Biochemist: The target is the CRISPR-associated protein Csx3 from Sulfurimonadaceae, possibly just one domain of it: MIIFTSTKSILNSILITFEIEGGITDPEEVFSTPLPDVPQNMGVILSGRGPIWLYARLVHHFHPARWVAIHDPRIGYIVVQSHVKERHEGEILEGVI

The starting antibody Fv is: VH: QVQLVQSGAEVKKPGSSVKVSCKASGGSIRDFIVSWVRQAPGQGLEWMGWINPKYSTTNYAQKFQGRVIITADESSNTAYMELNSLKSEDTAVYYCAKVREEYDDYFTNDYTFSLDIWGQGTMVTVSS VL: DIVLTQTPLSLPVSLGDQASISCRSSQSLLSSSGNNYLHWYLQKPGQSPKLLIYKTSERYSGVPDRFSGSGSGTDFTLKISRVEAEDLGVYFCSQGGYDLPFTFGAGTKLELK

Folding the sequences together gives this model.
């Protein structure tokens, strides 16, 4: 089972964190799992441990958000898509502090 | 091949600050994440935070948030840890350590982090 | 934060004995790729910790094959098949995965009887 949690975050965004129960999933489970609604007029930050194609699905789903970033624990929040001038693809957003 | 050498022991008064250095040799500090871990006398290990020098991005353990500042200087090949508002409970040996990153599955964002190279430690004593 | 509980805290041995140290995690350390984020360090007296075993069972460079790690999920074990004098010190289990902070067990002191 994949569990999503959503919290407010930096720069008018929603941080969407996912957890894969048991640490293992497959495409059938992922594509049958309801995804969180796309927030209107907000950025989305995706965070969690999971396969690369799960991240691809999530980015595709949240495409209509103002911008989408991925949390890489080594780097920070990496903007992968943006519909707004103030956020650029490849931009690294530091978290708090 | 990489080696980490730390600054010498320090004695500090409560309320003051300490800044410990960690100089890398045998490799560029830009190429790895540096963690800071402390060990109070007779106690276990406590992770404080890290810096990715390539991006100048940091992560701090919540306990130290607001008191710790971790930085890196590529020109001197040195990382730094500054701990502010010192208390007697901060008396410890402070270690820097290189983060070893392991990728077990190319198709997942699933990192394993371990600490493969450690500095010699810096004793910081906080007493009035 | 993930709590790691080591047992025993003190392990008296004679040289040549087999030794076994347990580490229990408050949460599963199993990754989506099927590996566990559990590591072992040895700290000899007056020295910095040194990486011994990473990812539960992988020996770090230069670590003798008398050291072996095993386990999955929440329960992990470090074994030494024949203890030598150079093996004496404090053993820490640690977890380091995607989510921070890294955490450590309290340590197991391997010492002569």
């Amino acid at each position: 089972m994949i569990i999503f949690t959503s919290t407010k975050s930096i720069l008018n965004s929603i941080l969407i964190t996912f957890e894969i129960e048991g640490g293992i999933t497959d495409p059938e489970e992922v594509f049958s799992t309801p995804l969180p609604d796309v927030p209107q007029n907000m950025g989305v930050i995706l965070s969690g441990r999971g396969p690369i194609w799960l991240y691809a699905r999530l980015v595709h789903h949240f495409h209509p958000a103002r911008w989408v970033a991925i949390h890489d624990p080594r780097i920070g929040y990496i903007v992968v898509q943006s519909h707004v001038k103030e956020r650029h693809e490849g931009e690294i957003l530091e978290g708090v502090i | 091949q990489v080696q980490l050498v730390q600054s010498g022991a320090e004695v500090k008064k409560p309320g003051s600050s300490v800044k410990v250095s960690c100089k890398a040799s045998g490799g560029s500090i830009r190429d790895f994440i540096v963690s800071w871990v402390r060990q109070a006398p007779g106690q276990g290990l406590e992770w404080m935070g890290w810096i990715n020098p390539k991006y100048s991005t940091t992560n701090y353990a919540q306990k130290f948030q607001g008191r710790v500042i971790i930085t890196a200087d590529e020109s001197s090949n040195t990382a730094y840890m500054e701990l502010n508002s010192l208390k007697s409970e901060d008396t410890a040996v402070y270690y820097c350590a290189k983060v070893r990153e392991e990728y077990d599955d190319y198709f997942t964002n699933d990192y394993t982090f371990s600490l493969d190279i450690w500095g010699q430690g810096t004793m910081v004593t906080v007493s009035s | 934060d993930i709590v790691l509980t080591q047992t025993p805290l003190s392990l008296p041995v004679s040289l040549g004995d087999q030794a076994s140290i347990s580490c229990r995690s408050s949460q599963s350390l199993l990754s989506s790729s099927g590996n566990n984020y559990l590591h072992w360090y040895l700290q000899k007296p007056g020295q910095s910790p040194k990486l011994l075993i990473y990812k539960t069972s992988e020996r770090y460079s230069g670590v003798p094959d008398r050291f072996s790690g095993s386990g999955s999920g929440t329960d992990f074990t470090l074994k030494i098949s024949r203890v030598e004098a150079e093996d004496l010190g404090v053993y820490f289990c640690s977890q380091g995965g995607y989510d921070l902070p890294f955490t450590f067990g309290a340590g197991t002191k391997l010492e002569l009887k």

How does it sit?

Structural biologist: Every structure and outcome here is a computer prediction, not a measurement. Numbering runs sequentially along each chain; H: and L: mark heavy and light chains, and unprefixed residues are the target's. CDR-H3 lies across G50–I52 and D72–R74, CDR-H2 reaches I75 and I92, and the light chain meets G48 and R49.

Biochemist: What does H:Y111L/L:S32D do?

Structural biologist: H:Y111 in CDR-H3 packs against D72–R74, hydrogen-bonding to D72 and R74; L:S32 in CDR-L1 grazes G23 and I24. The modelled interaction holds level. Leucine retains only P73 and R74 packing, while aspartate meets R49 and G50's backbone, possibly compensating. Neither edit stays.

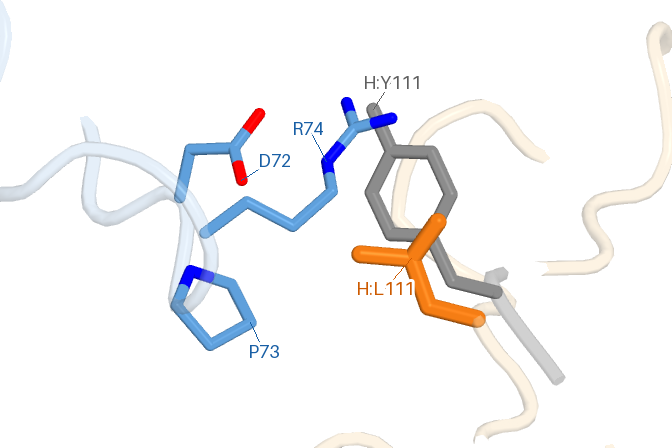
H:Y111L beside D72, P73 and R74, with the old side chain gray, the new orange and target residues blue. Only one of the repeated predictions is pictured each time, with dashes for its possible hydrogen bonds; only those that persist from model to model count as bonds in the text.

Biochemist: And H:T58R, in CDR-H2?

Structural biologist: The threonine has no lasting target contact. With arginine, the modelled interaction gets stronger. It lies against E94 and forms a salt bridge, so complementary charge probably helps. The edit stays.

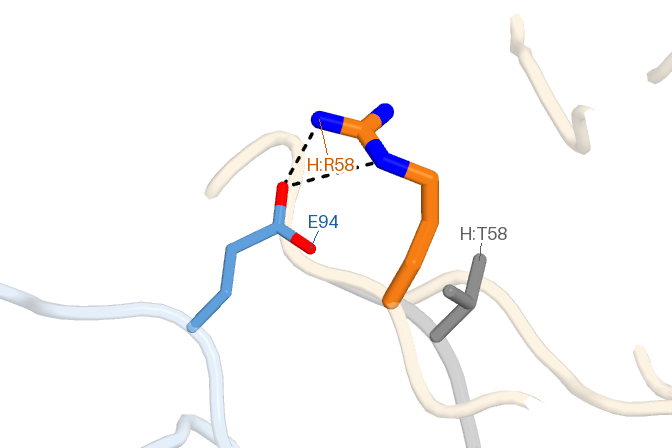
H:T58R beside E94.

Biochemist: What about H:F107G/H:F113G, in CDR-H3?

Structural biologist: H:F107 bonds to I52 backbone to backbone, and H:F113 rests on P73 and R74. The modelled interaction weakens. The backbone bond survives, but H:G113 loses the packing. That loss, or a floppier loop, could be responsible.

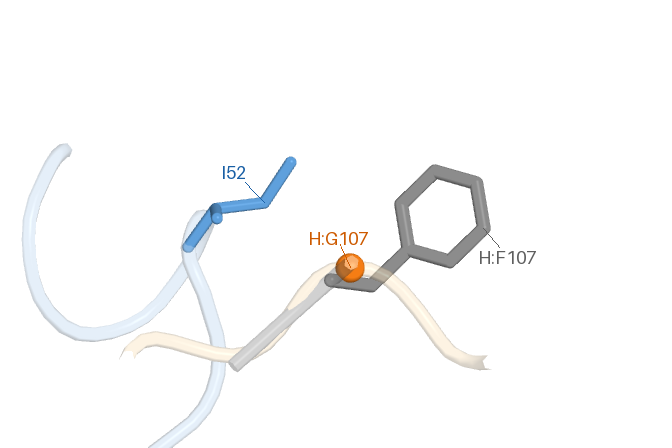
H:F107G beside I52.

Biochemist: H:N59L, in CDR-H2?

Structural biologist: The asparagine hydrogen-bonds to G95's backbone and touches I97. This variant strengthens the modelled interaction. Leucine covers V96 and I97, a greasy patch that likely suits it better than an amide. It joins H:R58 in the best design so far.

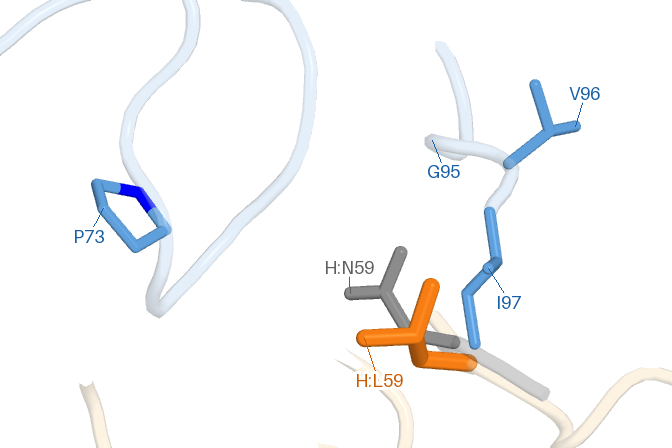
H:N59L near G95, V96 and I97.

Biochemist: Suppose we make L:Y98F, in CDR-L3.

Structural biologist: The tyrosine's backbone now hydrogen-bonds to R49. The modelled interaction comes out weaker. Phenylalanine packs against R49 without that bond, and H:F107 shifts from I20, R49 and G50 to I52. Removing a hydroxyl doesn't obviously explain this.

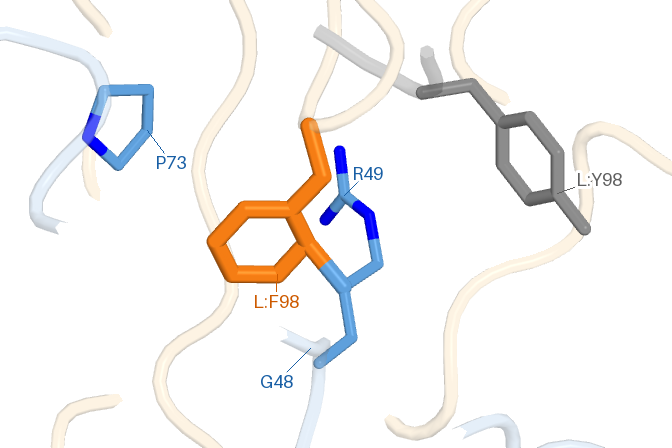
L:Y98F near G48, R49 and P73, with the old binder overlaid on the new pose.

Biochemist: And the pair H:Y103R/L:Y98F?

Structural biologist: H:Y103 in CDR-H3 has no persistent contact by now, and L:Y98 has its R49 bond. Together they give a stronger modelled interaction. L:F98 nestles against G48, R49, H71 and P73, and H:N109 gains a backbone bond to G50. H:R103 makes no steady contact, yet L:Y98F fared worse without it, suggesting an indirect effect on loop placement. Both carry forward.

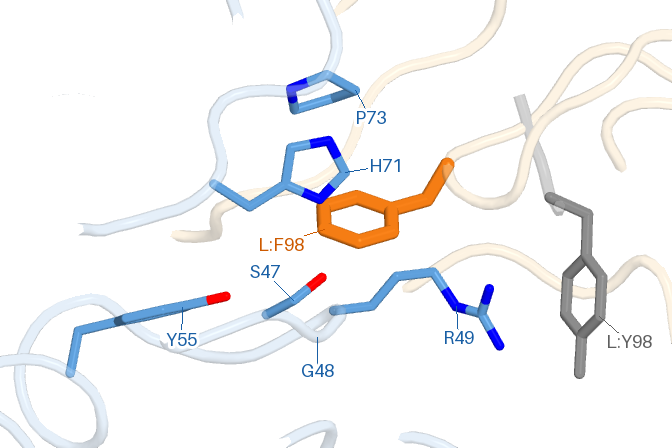
L:Y98F near G48, R49, H71 and P73, with the old binder overlaid on the new pose.

Biochemist: How does L:F98L/L:P101F fare?

Structural biologist: L:F98 occupies the site just described, and L:P101, also in CDR-L3, rests on I97. The modelled interaction gets much weaker. Leucine misses H71, and L:F101 makes no stable contact. Either edit could be responsible.

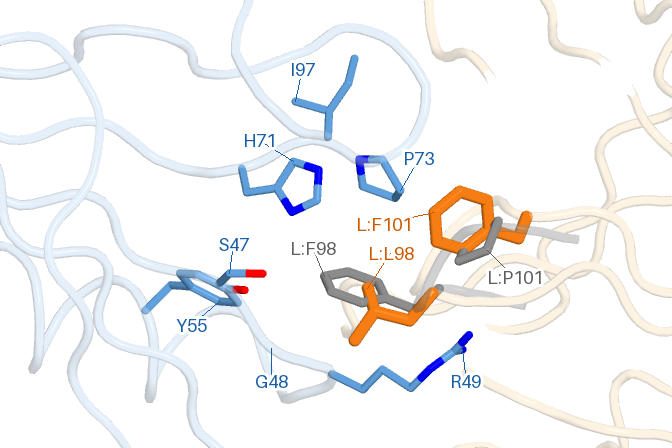
L:F98L/L:P101F near G48, R49, H71, P73 and I97.

Biochemist: L:P101R by itself?

Structural biologist: That replaces only the proline touching I97. Again the modelled interaction is far weaker. Arginine finds no partner, and H:W47 and H:L59 lose I97 too. Proline's compact, rigid ring probably helps organize this hydrophobic cluster.

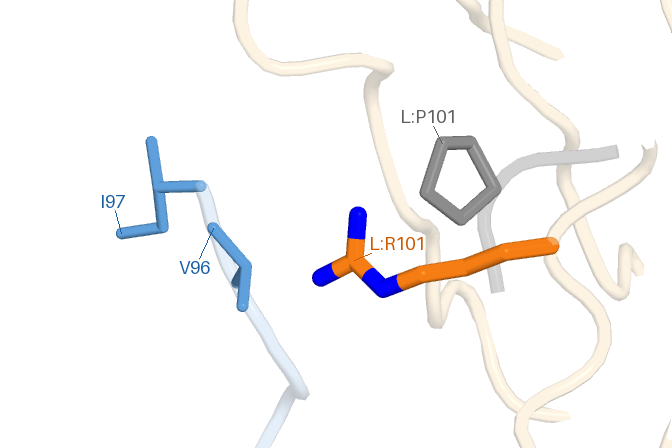
L:P101R near V96 and I97.

Biochemist: What happens with H:R58G/L:F98W?

Structural biologist: H:R58 holds E94 through packing, a salt bridge and a backbone hydrogen bond; L:F98 touches G48, R49, H71 and P73. The modelled interaction is essentially unchanged. Glycine keeps only the backbone bond, while tryptophan preserves phenylalanine's contacts. The larger ring might offset the lost bridge, but neither edit is isolated or kept.

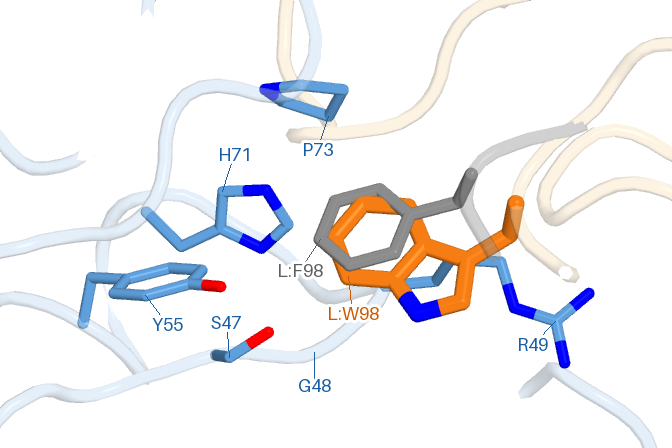
L:F98W near G48, R49, H71 and P73.

Biochemist: And H:Y111V?

Structural biologist: The tyrosine lies on P73 and R74, hydrogen-bonding to R74. Valine weakens the modelled interaction. It only brushes P73, and seems too short to cover this surface.

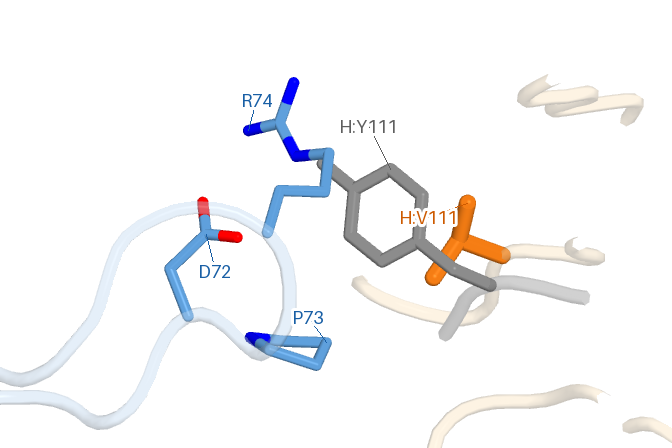
H:Y111V near D72, P73 and R74.

Biochemist: H:T57F, in CDR-H2?

Structural biologist: The threonine hydrogen-bonds to I75's backbone and touches E94. The modelled interaction becomes much weaker. Phenylalanine contacts R74, I75, G76 and E94, but the I75 bond disappears, as does H:R58's backbone bond to E94. Added bulk apparently cannot replace well-placed hydrogen bonds.

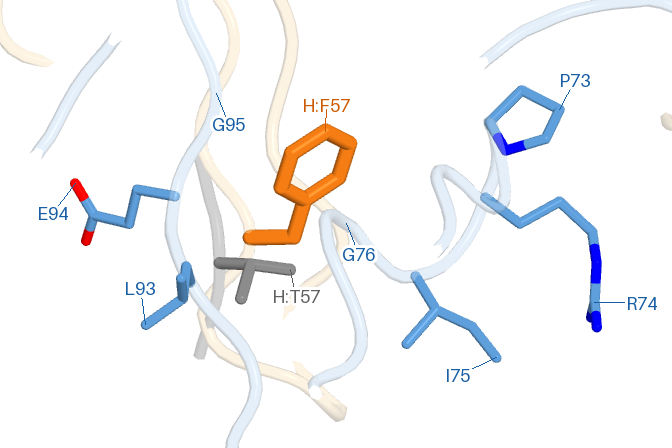
H:T57F near R74, I75, G76 and E94.

Biochemist: What of H:D110G/H:T112V, in CDR-H3?

Structural biologist: H:D110 leans on R49, while H:T112 has no regular contact. The result is a far weaker modelled interaction. Glycine scarcely reaches R49, valine gains nothing, and L:D99 loses its R49 salt bridge. Removing an acid beside arginine may hurt, though either edit could reshape the loop.

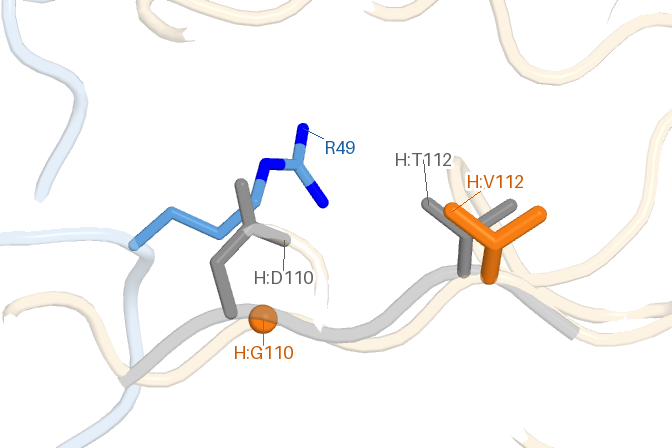
H:D110G/H:T112V near R49.

Biochemist: How about H:F107L?

Structural biologist: The phenylalanine contributes its backbone bond to I52. The modelled interaction stays about the same. Leucine preserves that bond, so the ring appears dispensable. The best design so far stands.

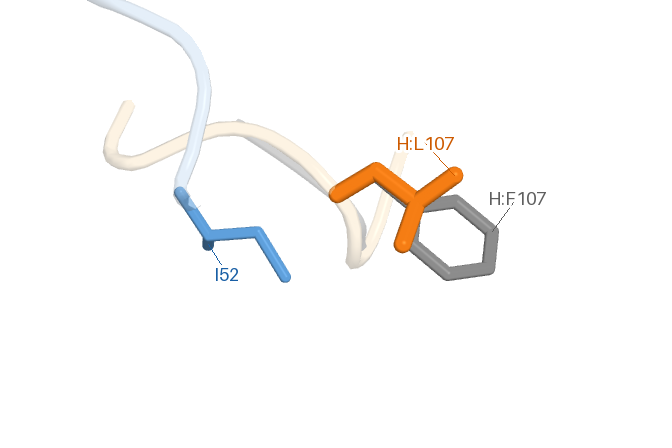
H:F107L beside I52.

Biochemist: And H:Y111L alone?

Structural biologist: It replaces the tyrosine that covers P73 and bonds to R74. The modelled interaction gets weaker. Leucine retains the packing and gains a backbone bond to R49 but, like valine, cannot hydrogen-bond to R74, plausibly the cost. Its earlier neutral showing came with L:S32D and a different background.

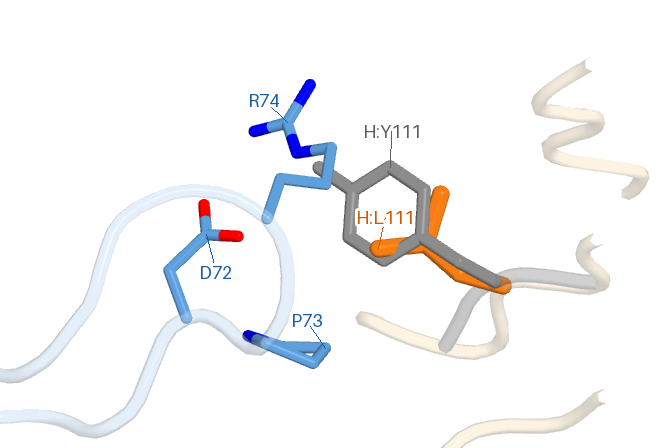
H:Y111L near D72, P73 and R74.

Biochemist: What does H:D110G/L:N35R do?

Structural biologist: H:D110 touches R49; L:N35 in CDR-L1 has no consistent contact. The modelled interaction weakens greatly. Glycine again barely reaches R49, L:D99's salt bridge goes, and L:R35 finds no partner. Suspicion falls on the shared H:D110G, though it is never tried alone.

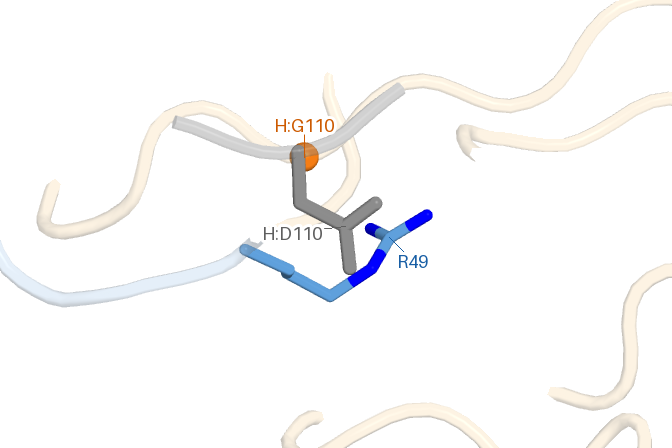
H:D110G beside R49.

Biochemist: And H:S56F/L:L100F?

Structural biologist: H:S56 in CDR-H2 skims E94, and L:L100 in CDR-L3 skims P73 and I97. This pair leaves the modelled interaction weaker. H:F56 still only grazes E94, while L:F100 packs against P73 and I97 and L:P101 loses I97. Crowding is possible, but the contacts don't settle it.

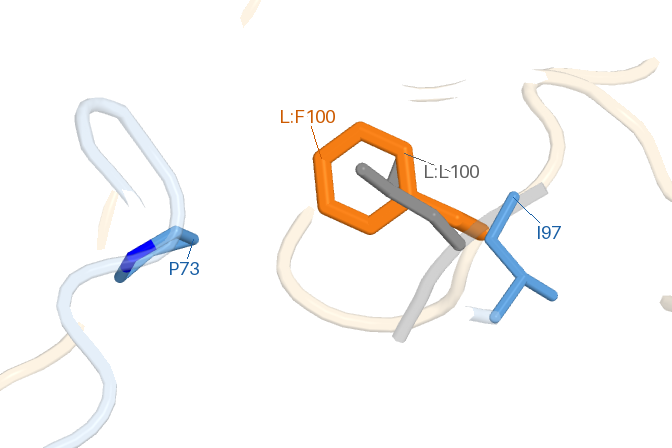
L:L100F near P73 and I97.

Biochemist: Which design is best overall?

Structural biologist: The one carrying H:T58R/H:N59L/H:Y103R/L:Y98F. Its modelled interaction is much stronger than the start's, with moderate confidence in the interface: VH: QVQLVQSGAEVKKPGSSVKVSCKASGGSIRDFIVSWVRQAPGQGLEWMGWINPKYSTRLYAQKFQGRVIITADESSNTAYMELNSLKSEDTAVYYCAKVREERDDYFTNDYTFSLDIWGQGTMVTVSS VL: DIVLTQTPLSLPVSLGDQASISCRSSQSLLSSSGNNYLHWYLQKPGQSPKLLIYKTSERYSGVPDRFSGSGSGTDFTLKISRVEAEDLGVYFCSQGGFDLPFTFGAGTKLELK

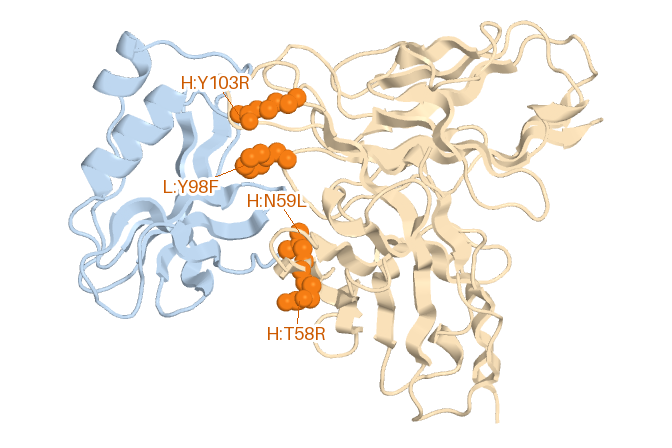
The whole final complex, with the target pale blue, the binder pale orange and changed side chains as orange spheres.

Biochemist: So what does this target want?

Structural biologist: The predictions favor hydrophobic cover for V96 and I97 from H:L59, H:W47 and L:P101. Beside it, they favor small, polar H:T57 bonding to I75's backbone and positive H:R58 facing E94. P73 and R74 suit aromatics: H:Y111 with its hydroxyl, and probably H:F113. Around R49, they favor an aromatic at L:98, with phenylalanine accompanied by H:R103, and probably the acids H:D110 and L:D99. H:107 holds I52 through its backbone and tolerates leucine. They disfavor bulk at H:57, replacing L:P101, aliphatic swaps at H:111 alone, and the combinations tried that put glycine into CDR-H3.